# Designing a minibinder against PEG10

The target is retrotransposon-derived protein PEG10 from Laurasiatheria, possibly a single domain of it.

Target sequence: MSRTLWLTVEIRLGRRQFFEQAMVDSGSYRNSIDRSVVLREKLPIRNNIFPLMLETVDGRPLINGPITKETPPVEVKIGNHVEELQFDIIHAPRYPLILGIHWLETHDPNIEWSTRTVSFPSRYCHYNCFRHRWNRRRRDEIIAG

Starting binder: MRIYAPMTEENIRRAAKKQGITREELVEAVREVQGIEFDNFDGLELEPLDSEKLFAVIERIKQ

A model of the two together, with the target as the first chain:
């Protein structure tokens, strides 16, 4: 039904974790989290050093005011892919988490749209996001040689 | 969708105060993170800074 790519992500907070749905959205520059998720899960909050303005591409103003809050880096896990991400805290009740174009550029994931299947084959992810998998791959390469 | 940091004098002074540094120190930190050479930001709309990089520069200044 949804024409949007959604990923289930795990966010870890010390001794606990929770799962949330993240929309993959190349039309957004940055990663964001809805303020209700932050409040419900008691995520750490810090002030932006500078307030951020959000405008549509045609210059329409931000409906909900400037972005003034963000999370510090938190651990985010998607299957075996693990990283730390910082999120802008916004009011977007339909979109608990948004992973934007900068996230896509960093990870360069493979997306099979017909099956909604996502994998992380990039060199960046190989070295940074799959610590155990990187070790296994190097061992396999020796054997295949 | 476009996200930017308006660099008004008020925003700069407020940010510097909250960080416990001078206005001039904050401007220098912004220049370092963004890689820019000019020092008058009044009225500019900068791309959002990398928060981790900016905090790191500010902490170095405070040492």
């Amino acid at each position: 039904m949804s024409r949007t790519l959604w990923l289930t992500v795990e966010i870890r907070l010390g001794r606990r974790q929770f799962f949330e749905q993240a929309m993959v959205d190349s039309g957004s520059y940055r990663n964001s989290i809805d303020r209700s998720v932050v409040l419900r899960e008691k995520l750490p909050i810090r002030n932006n050093i500078f307030p951020l303005m959000l405008e549509t591409v045609d210059g329409r103003p931000l409906i909900n005011g400037p972005i003034t809050k963000e999370t510090p880096p938190v651990e985010v896990k998607i299957g075996n892919h693990v990283e730390e991400l910082q999120f802008d805290i916004i009011h977007a009740p339909r979109y608990p988490l948004i992973l934007g174009i900068h996230w896509l550029e960093t990870h360069d994931p493979n997306i099979e749209w017909s099956t909604r299947t996502v994998s992380f084959p990039s060199r960046y992810c190989h070295y940074n996001c799959f610590r155990h998998r990187w070790n296994r791959r190097r061992r396999d390469e020796i054997i295949a040689g | 969708m476009r996200i930017y940091a308006p660099m008004t004098e008020e925003n700069i002074r407020r940010a510097a105060k909250k960080q416990g540094i001078t206005r001039e120190e904050l401007v220098e930190a912004v220049r370092e993170v963004q890689g820019i050479e000019f020092d008058n930001f009044d009225g500019l709309e900068l791309e959002p800074l990398d928060s981790e990089k900016l905090f790191a520069v500010i902490e170095r200044i405070k040492q």

Every structure and outcome here is a computed view of the interface, and none comes from a laboratory measurement.

## The binder's first strand and first helix

With P6K+A15R in place, the binder is predicted to fall far short of the starting design, our initial template. In that template, binder Pro6 rests on target Met53, and binder Ala15, in the first helix, lies against target Ile49 and Phe50. The variant has no reliable bound arrangement. Both substitutions bring long, charged side chains to hydrophobic contacts, so either could be responsible.

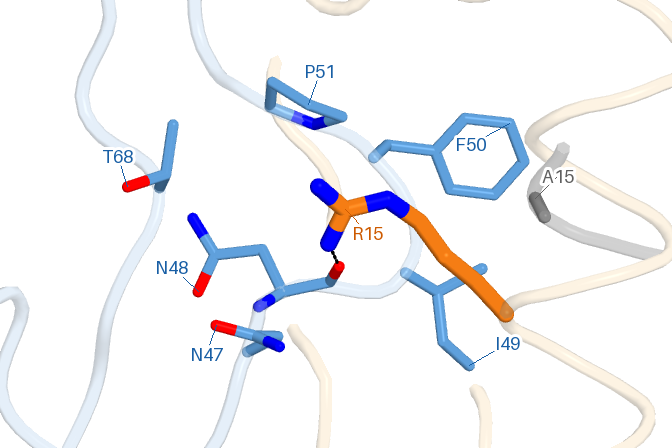
Binder substitution A15R near target Ile49, Phe50 and Pro51, with the old side chain gray, the new one orange and target residues blue. Each close-up shows one of several predicted models, with close polar atoms joined by dashes; the discussion ignores those that don't recur across predictions.

For M1S+N11I, the computed verdict is a large loss. Binder Met1 normally touches target Leu54, while binder Asn11 meets target Pro51. Serine offers less nonpolar surface, and isoleucine replaces a polar amide with a branched hydrocarbon. The variant cannot be placed with confidence, and the two effects cannot be separated.

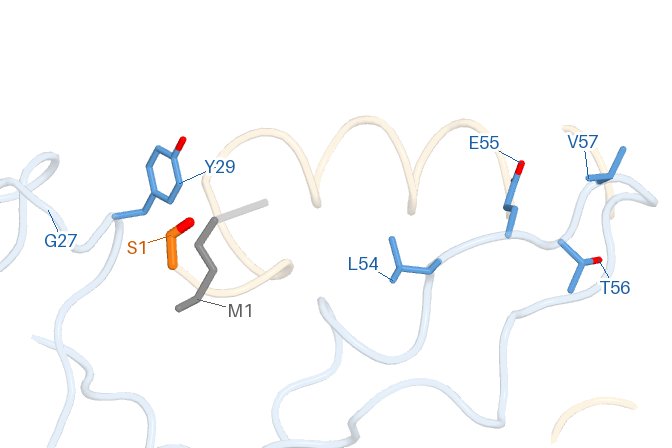
Binder substitution M1S, with target Tyr29, Leu54 and Val57 among the residues drawn.

Under Y4H+I12L, the predicted interface becomes much weaker. In the template's first strand, Tyr4 pairs its backbone with target Met53, lies against target Met53 and Glu55, and hydrogen-bonds to the latter. Binder Ile12 only grazes target Phe50. Those richer contacts make Tyr4 the likelier source of trouble, though the variant gives no dependable structure to check.

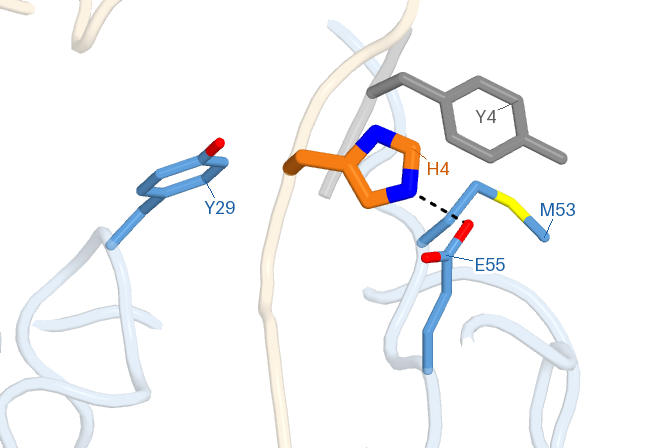
Binder substitution Y4H beside target Tyr29, Met53 and Glu55.

Modeling suggests that, with Y4E alone, the binder loses much of its affinity. No convincing complex forms. Glutamate removes the aromatic ring and would put a negative charge near target Glu55. Since it could still make the backbone hydrogen bond in principle, we infer that the tyrosine side chain itself matters.

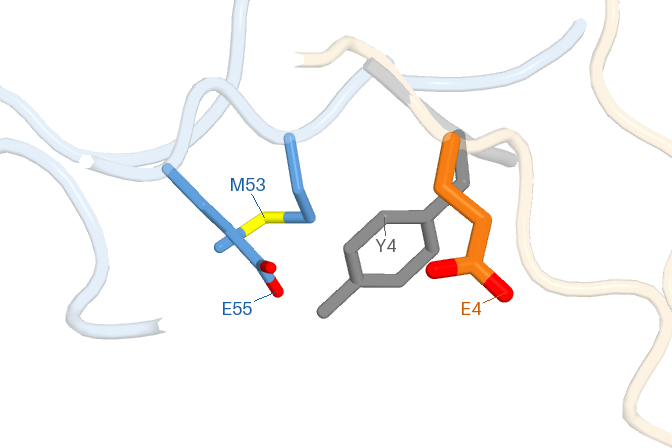
Binder substitution Y4E beside target Met53 and Glu55.

## The hydrophobic patch at target Ile49 and Phe50

Carrying A15L, the binder is predicted to perform far below the template. Its position on the target becomes uncertain. Leucine is hydrophobic, like target Ile49 and Phe50, so size is the likely problem: a helix that approaches closely enough for alanine's methyl group to make contact may have no room for more.

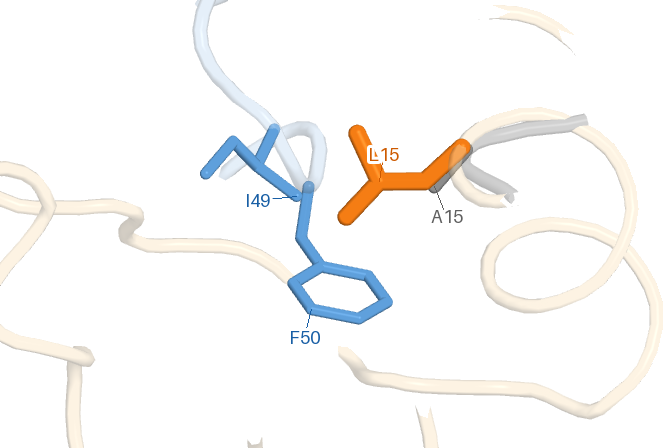
Binder substitution A15L, overlaid on the template's pose, with target Ile49 and Phe50.

The prediction for A15Y+L49K is a heavy loss. Binder Ala15 and the loop residue Leu49 both contact target Phe50 in the template, but the variant finds no trustworthy fit. Tyrosine may crowd position 15, as leucine seems to, and lysine would bring charge to a nonpolar contact.

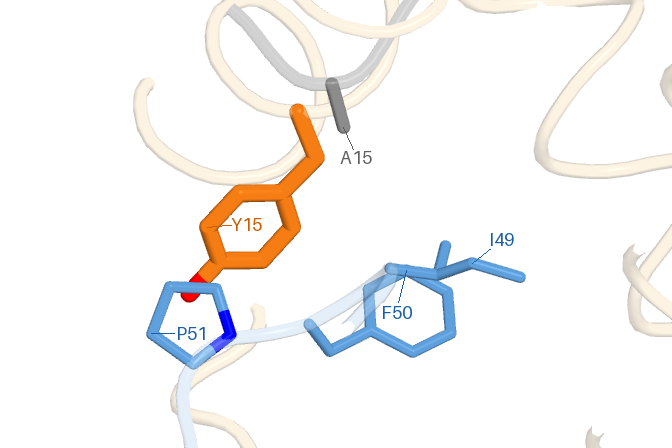
Binder substitution A15Y near target Ile49, Phe50 and Pro51.

With M7I, the modeled interface grows far weaker. Isoleucine in this binder loop still touches target Phe50, as methionine does, but binder Asn11 loses its contact with target Pro51. A stiffer, branched side chain may shift the neighboring helix, although so small a change in contacts does not fully explain the drop.

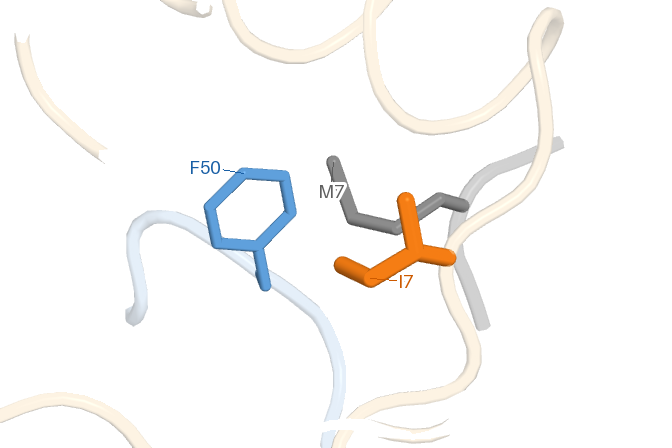
Binder substitution M7I against target Phe50.

## The third helix and the loop before it

Modeling indicates that F55R gains the binder affinity. Phe55, in the binder's third helix, lies against target Arg46 and Ile49. Arginine keeps both contacts and adds a salt bridge to target Glu70 and a hydrogen bond to the backbone of target Asn47. Binder Ser51 also gains a hydrogen bond to target Arg46. These polar links apparently outweigh the repulsion between the two nearby arginines, and this variant becomes the template.

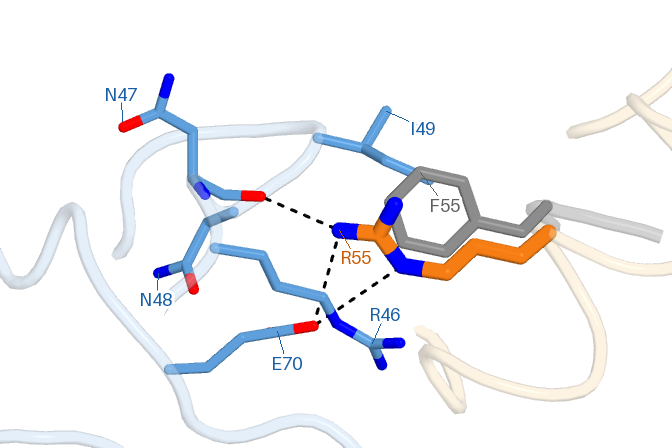
Binder substitution F55R among target Arg46, Asn47, Ile49 and Glu70.

With P48Y+R55I in place, the binder is predicted to outperform that new template. In the binder's loop, Pro48 contacts target Arg30 and Leu52, whereas Tyr48 reaches target Tyr29 and His102, both suitable partners for an aromatic ring. Binder Ile55 only brushes target Arg46 and Ile49, and the polar links gained with arginine disappear, along with the repulsion.

Elsewhere, binder Met1, Ile3 and Glu47 pick up contacts with target Ile90, Ile67 and Tyr29, respectively. Broader packing may explain the gain, but neither substitution can take the credit alone. Both are carried forward in the template.

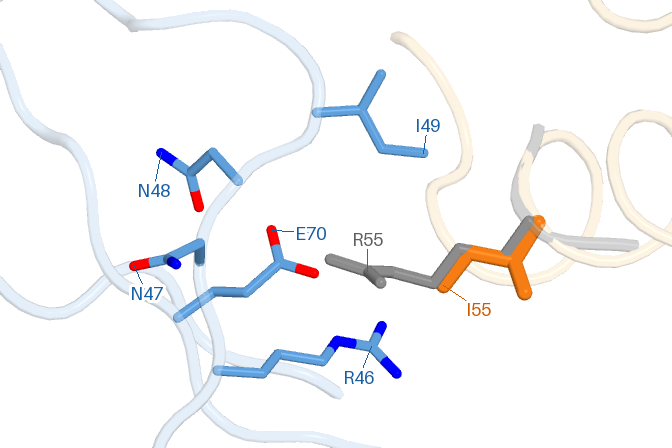
Binder substitution R55I near target Arg46, Ile49 and Glu70.

For A15G+E47M, the computed result is a steep loss. No reliable complex emerges. Glycine removes the binder methyl group facing target Ile49 and Phe50 and tends to destabilize helices, while methionine removes the charge from a loop residue touching target Tyr29. Either or both could do the harm.

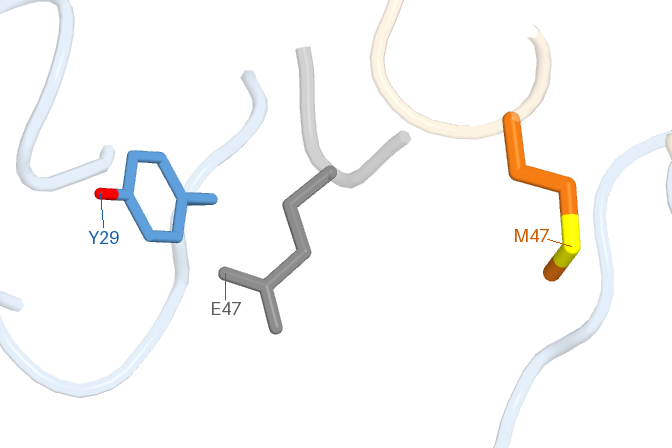
Binder substitution E47M, superimposed on the template's pose, beside target Tyr29.

Under E52R, the interface is expected to weaken greatly. Binder Glu52, in the third helix, forms a salt bridge with target Arg46 and rests against target Pro73. Arginine gives up both and pairs with target Glu84 instead. Salt bridges are evidently not interchangeable, and the original may hold the helix in a more useful position.

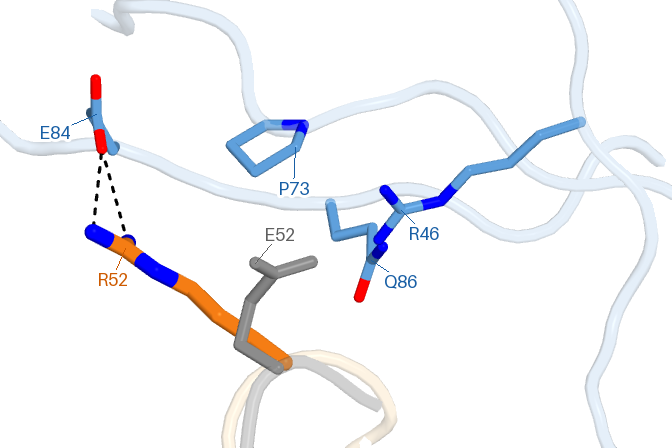
Binder substitution E52R with target Arg46, Pro73 and Glu84.

## The strand pairing at target Glu55

Modeling suggests that R2H costs the binder much of its affinity. Binder Arg2 holds target Glu55 through both a backbone hydrogen bond and a salt bridge. Histidine is shorter and mostly uncharged at neutral pH, so loss of the charge pair may be why the variant has no settled placement.

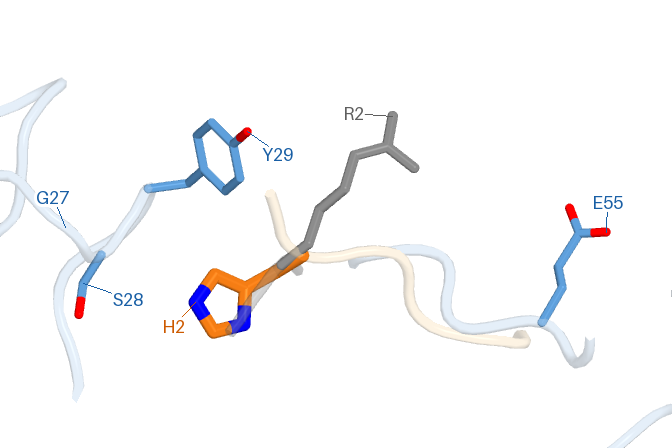
Binder substitution R2H near target Ser28, Tyr29 and Glu55.

## Around binder positions 48 to 54

Carrying Q19L+S51T, the binder is predicted to underperform the template. In the binder's first helix, Gln19 lies against target Ile49, which leucine hardly reaches. Binder Ser51 hydrogen-bonds to target Glu70, whereas threonine only skims that residue and its neighbors. Binder Leu54 also loses contact with target Phe50. Threonine's extra methyl group may nudge the third helix, but its effect is not isolated.

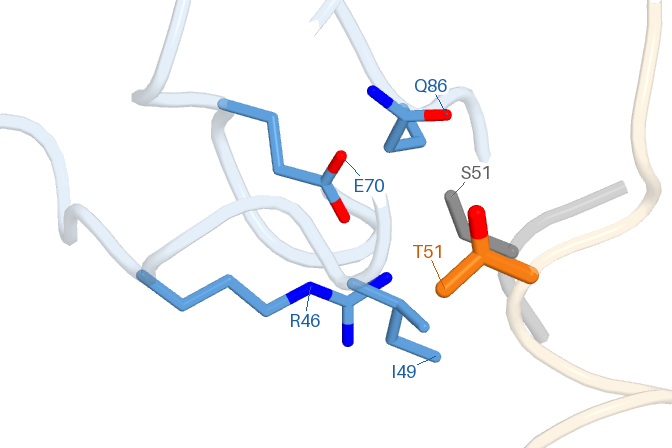
Binder substitution S51T among target Arg46, Ile49, Glu70 and Gln86.

The modeled verdict on E52P is a severe loss. The binder no longer docks convincingly. Like arginine at this position, proline cannot form the salt bridge to target Arg46, and it may also distort the local backbone. Together, the two variants point to a need for the acidic side chain.

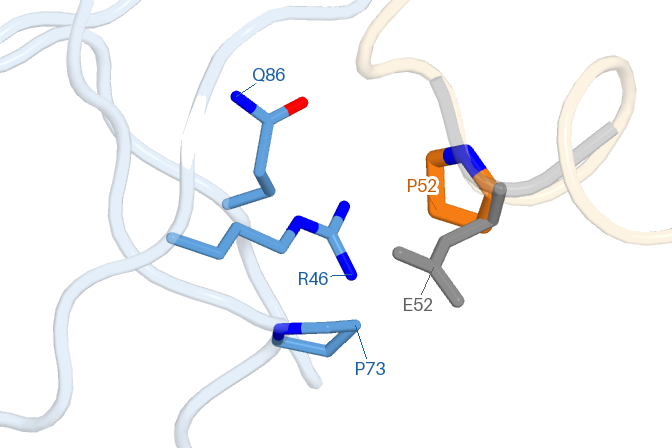
Binder substitution E52P, laid over the template's pose, with target Arg46, Pro73 and Gln86.

Under S51A+L54Q, the predicted interface becomes far weaker. Alanine lacks the hydroxyl that binder Ser51 offers target Glu70, and glutamine puts a polar amide where binder Leu54 meets target Ile49 and Phe50. Each change is a plausible cause, and there is no dependable structure to help decide between them.

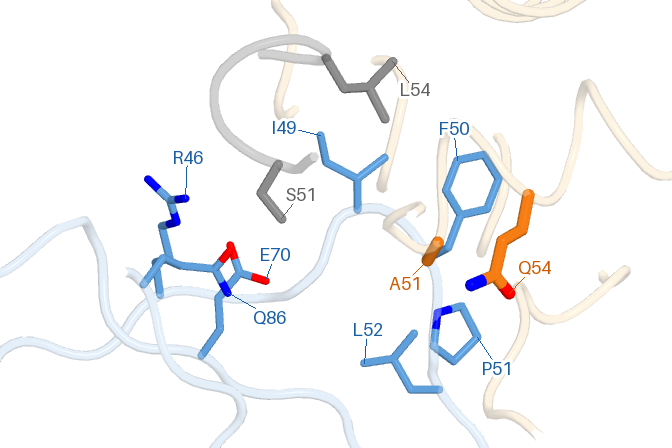
Binder substitutions S51A+L54Q, overlaid on the template's pose, near target Ile49, Phe50 and Glu70.

In the modeling, L49F sharply lowers the binder's affinity. Binder Leu49 sits against target Phe50, and with phenylalanine the bound arrangement is unresolved. Two aromatic rings can pack well, but this site probably suits the smaller size and different shape of leucine.

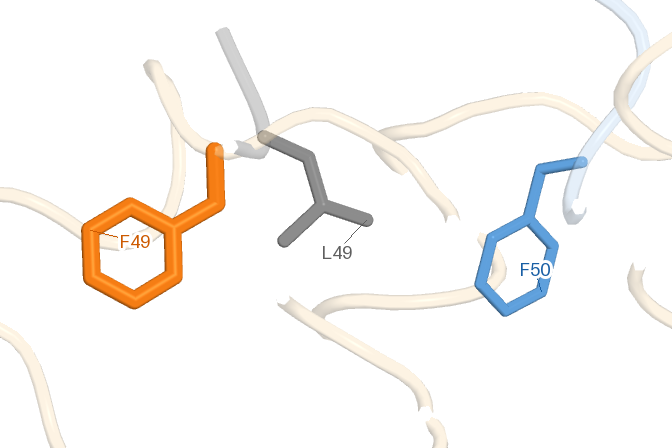
Binder substitution L49F, placed on the template's pose, beside target Phe50.

With Y48H in place, the binder is expected to trail the template by a wide margin. It has no credible placement. Histidine's smaller, more polar ring may fail to span target Tyr29 and His102 as tyrosine does. This single substitution supports a role for binder Tyr48 in the current template.

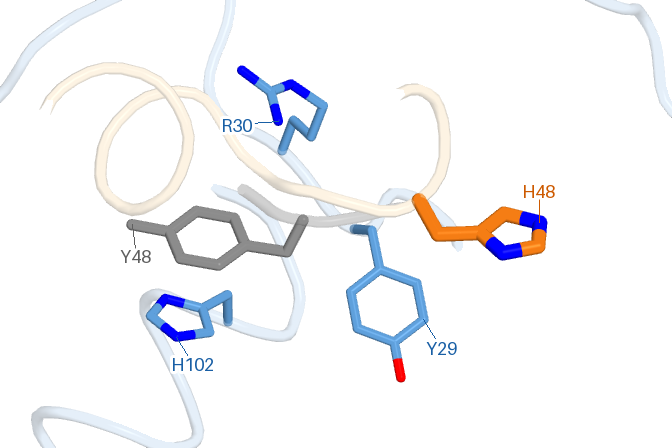
Binder substitution Y48H, superimposed on the template's pose, with target Tyr29, Arg30 and His102.

## The surface near target Tyr29 and Arg30

For I3W, the prediction is a large loss. Binder Ile3, in the first strand, nestles against target Arg30, Leu52, Leu54 and Ile67. Tryptophan loses target Leu52 but adds target Ser28 and Tyr29 and a hydrogen bond to target Asp88. Meanwhile, binder Met1 parts from target Ile90. The bulky ring may unseat the start of the strand, so new contacts need not mean a better fit.

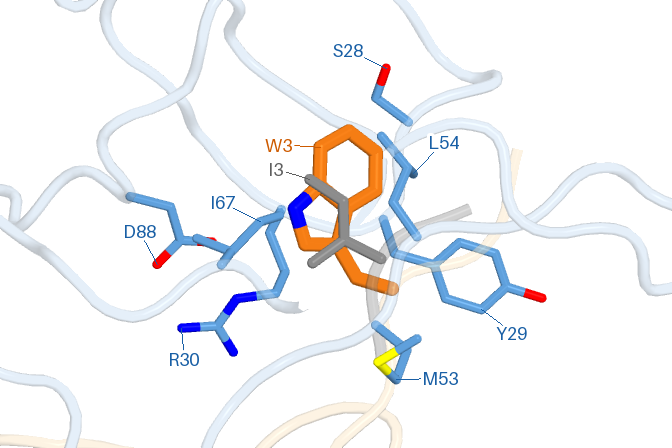
Binder substitution I3W among target Tyr29, Arg30, Leu54, Ile67 and Asp88.

Under Y48L+S51T, the computed interface is much weaker. No well-defined complex results. Leucine offers no ring to target Tyr29 and His102, and threonine may again give up the hydrogen bond to target Glu70. Both readings agree with earlier variants, but the blame cannot be divided.

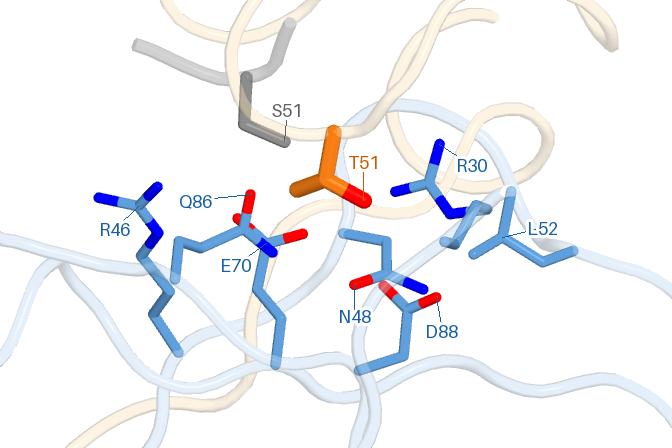
Binder substitution S51T, overlaid on the template's pose, near target Arg46, Glu70 and Gln86.

## The whole interface

The best design is the template produced by P48Y+R55I, which differs from the start by P48Y+F55I. It is predicted to be far better than the starting binder, and its interface is modeled with confidence.

Final binder: MRIYAPMTEENIRRAAKKQGITREELVEAVREVQGIEFDNFDGLELEYLDSEKLIAVIERIKQ

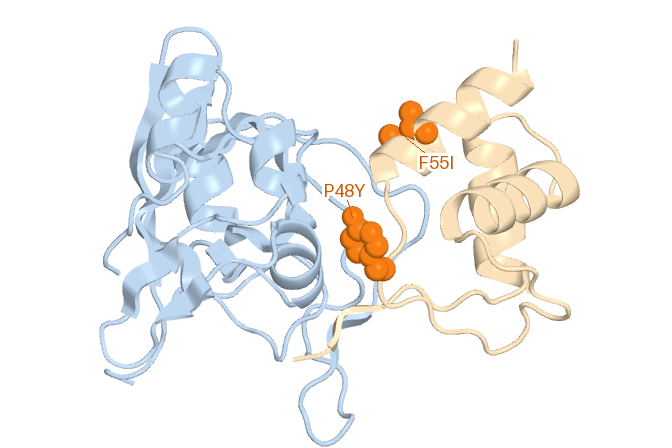
The final complex, with the target pale blue, the binder pale orange and the side chains that differ from the start as orange spheres.

The predictions favor a binder strand that pairs with target Met53 and Glu55. Along it, they prefer a long, positive side chain at binder position 2, a compact hydrophobic one at 3 and tyrosine at 4. Around target Ile49 and Phe50, they favor a closely fitted nonpolar surface that includes binder Met7, Ala15, Leu49 and Leu54. Shape appears to matter here, since even hydrophobic replacements at 7, 15 and 49 fare poorly.

The predictions also favor tyrosine at binder position 48, facing target Tyr29 and His102, and glutamate at 52, facing target Arg46. Serine at 51, bonded to target Glu70, looks worth keeping, though that evidence comes only from paired substitutions. Binder position 55 seems more permissive, with arginine and isoleucine each appearing in an improved design. The changes to avoid are extra bulk at binder positions 3, 15 and 49, loss of the charges at 2 and 52, and smaller replacements for the tyrosines at 4 and 48.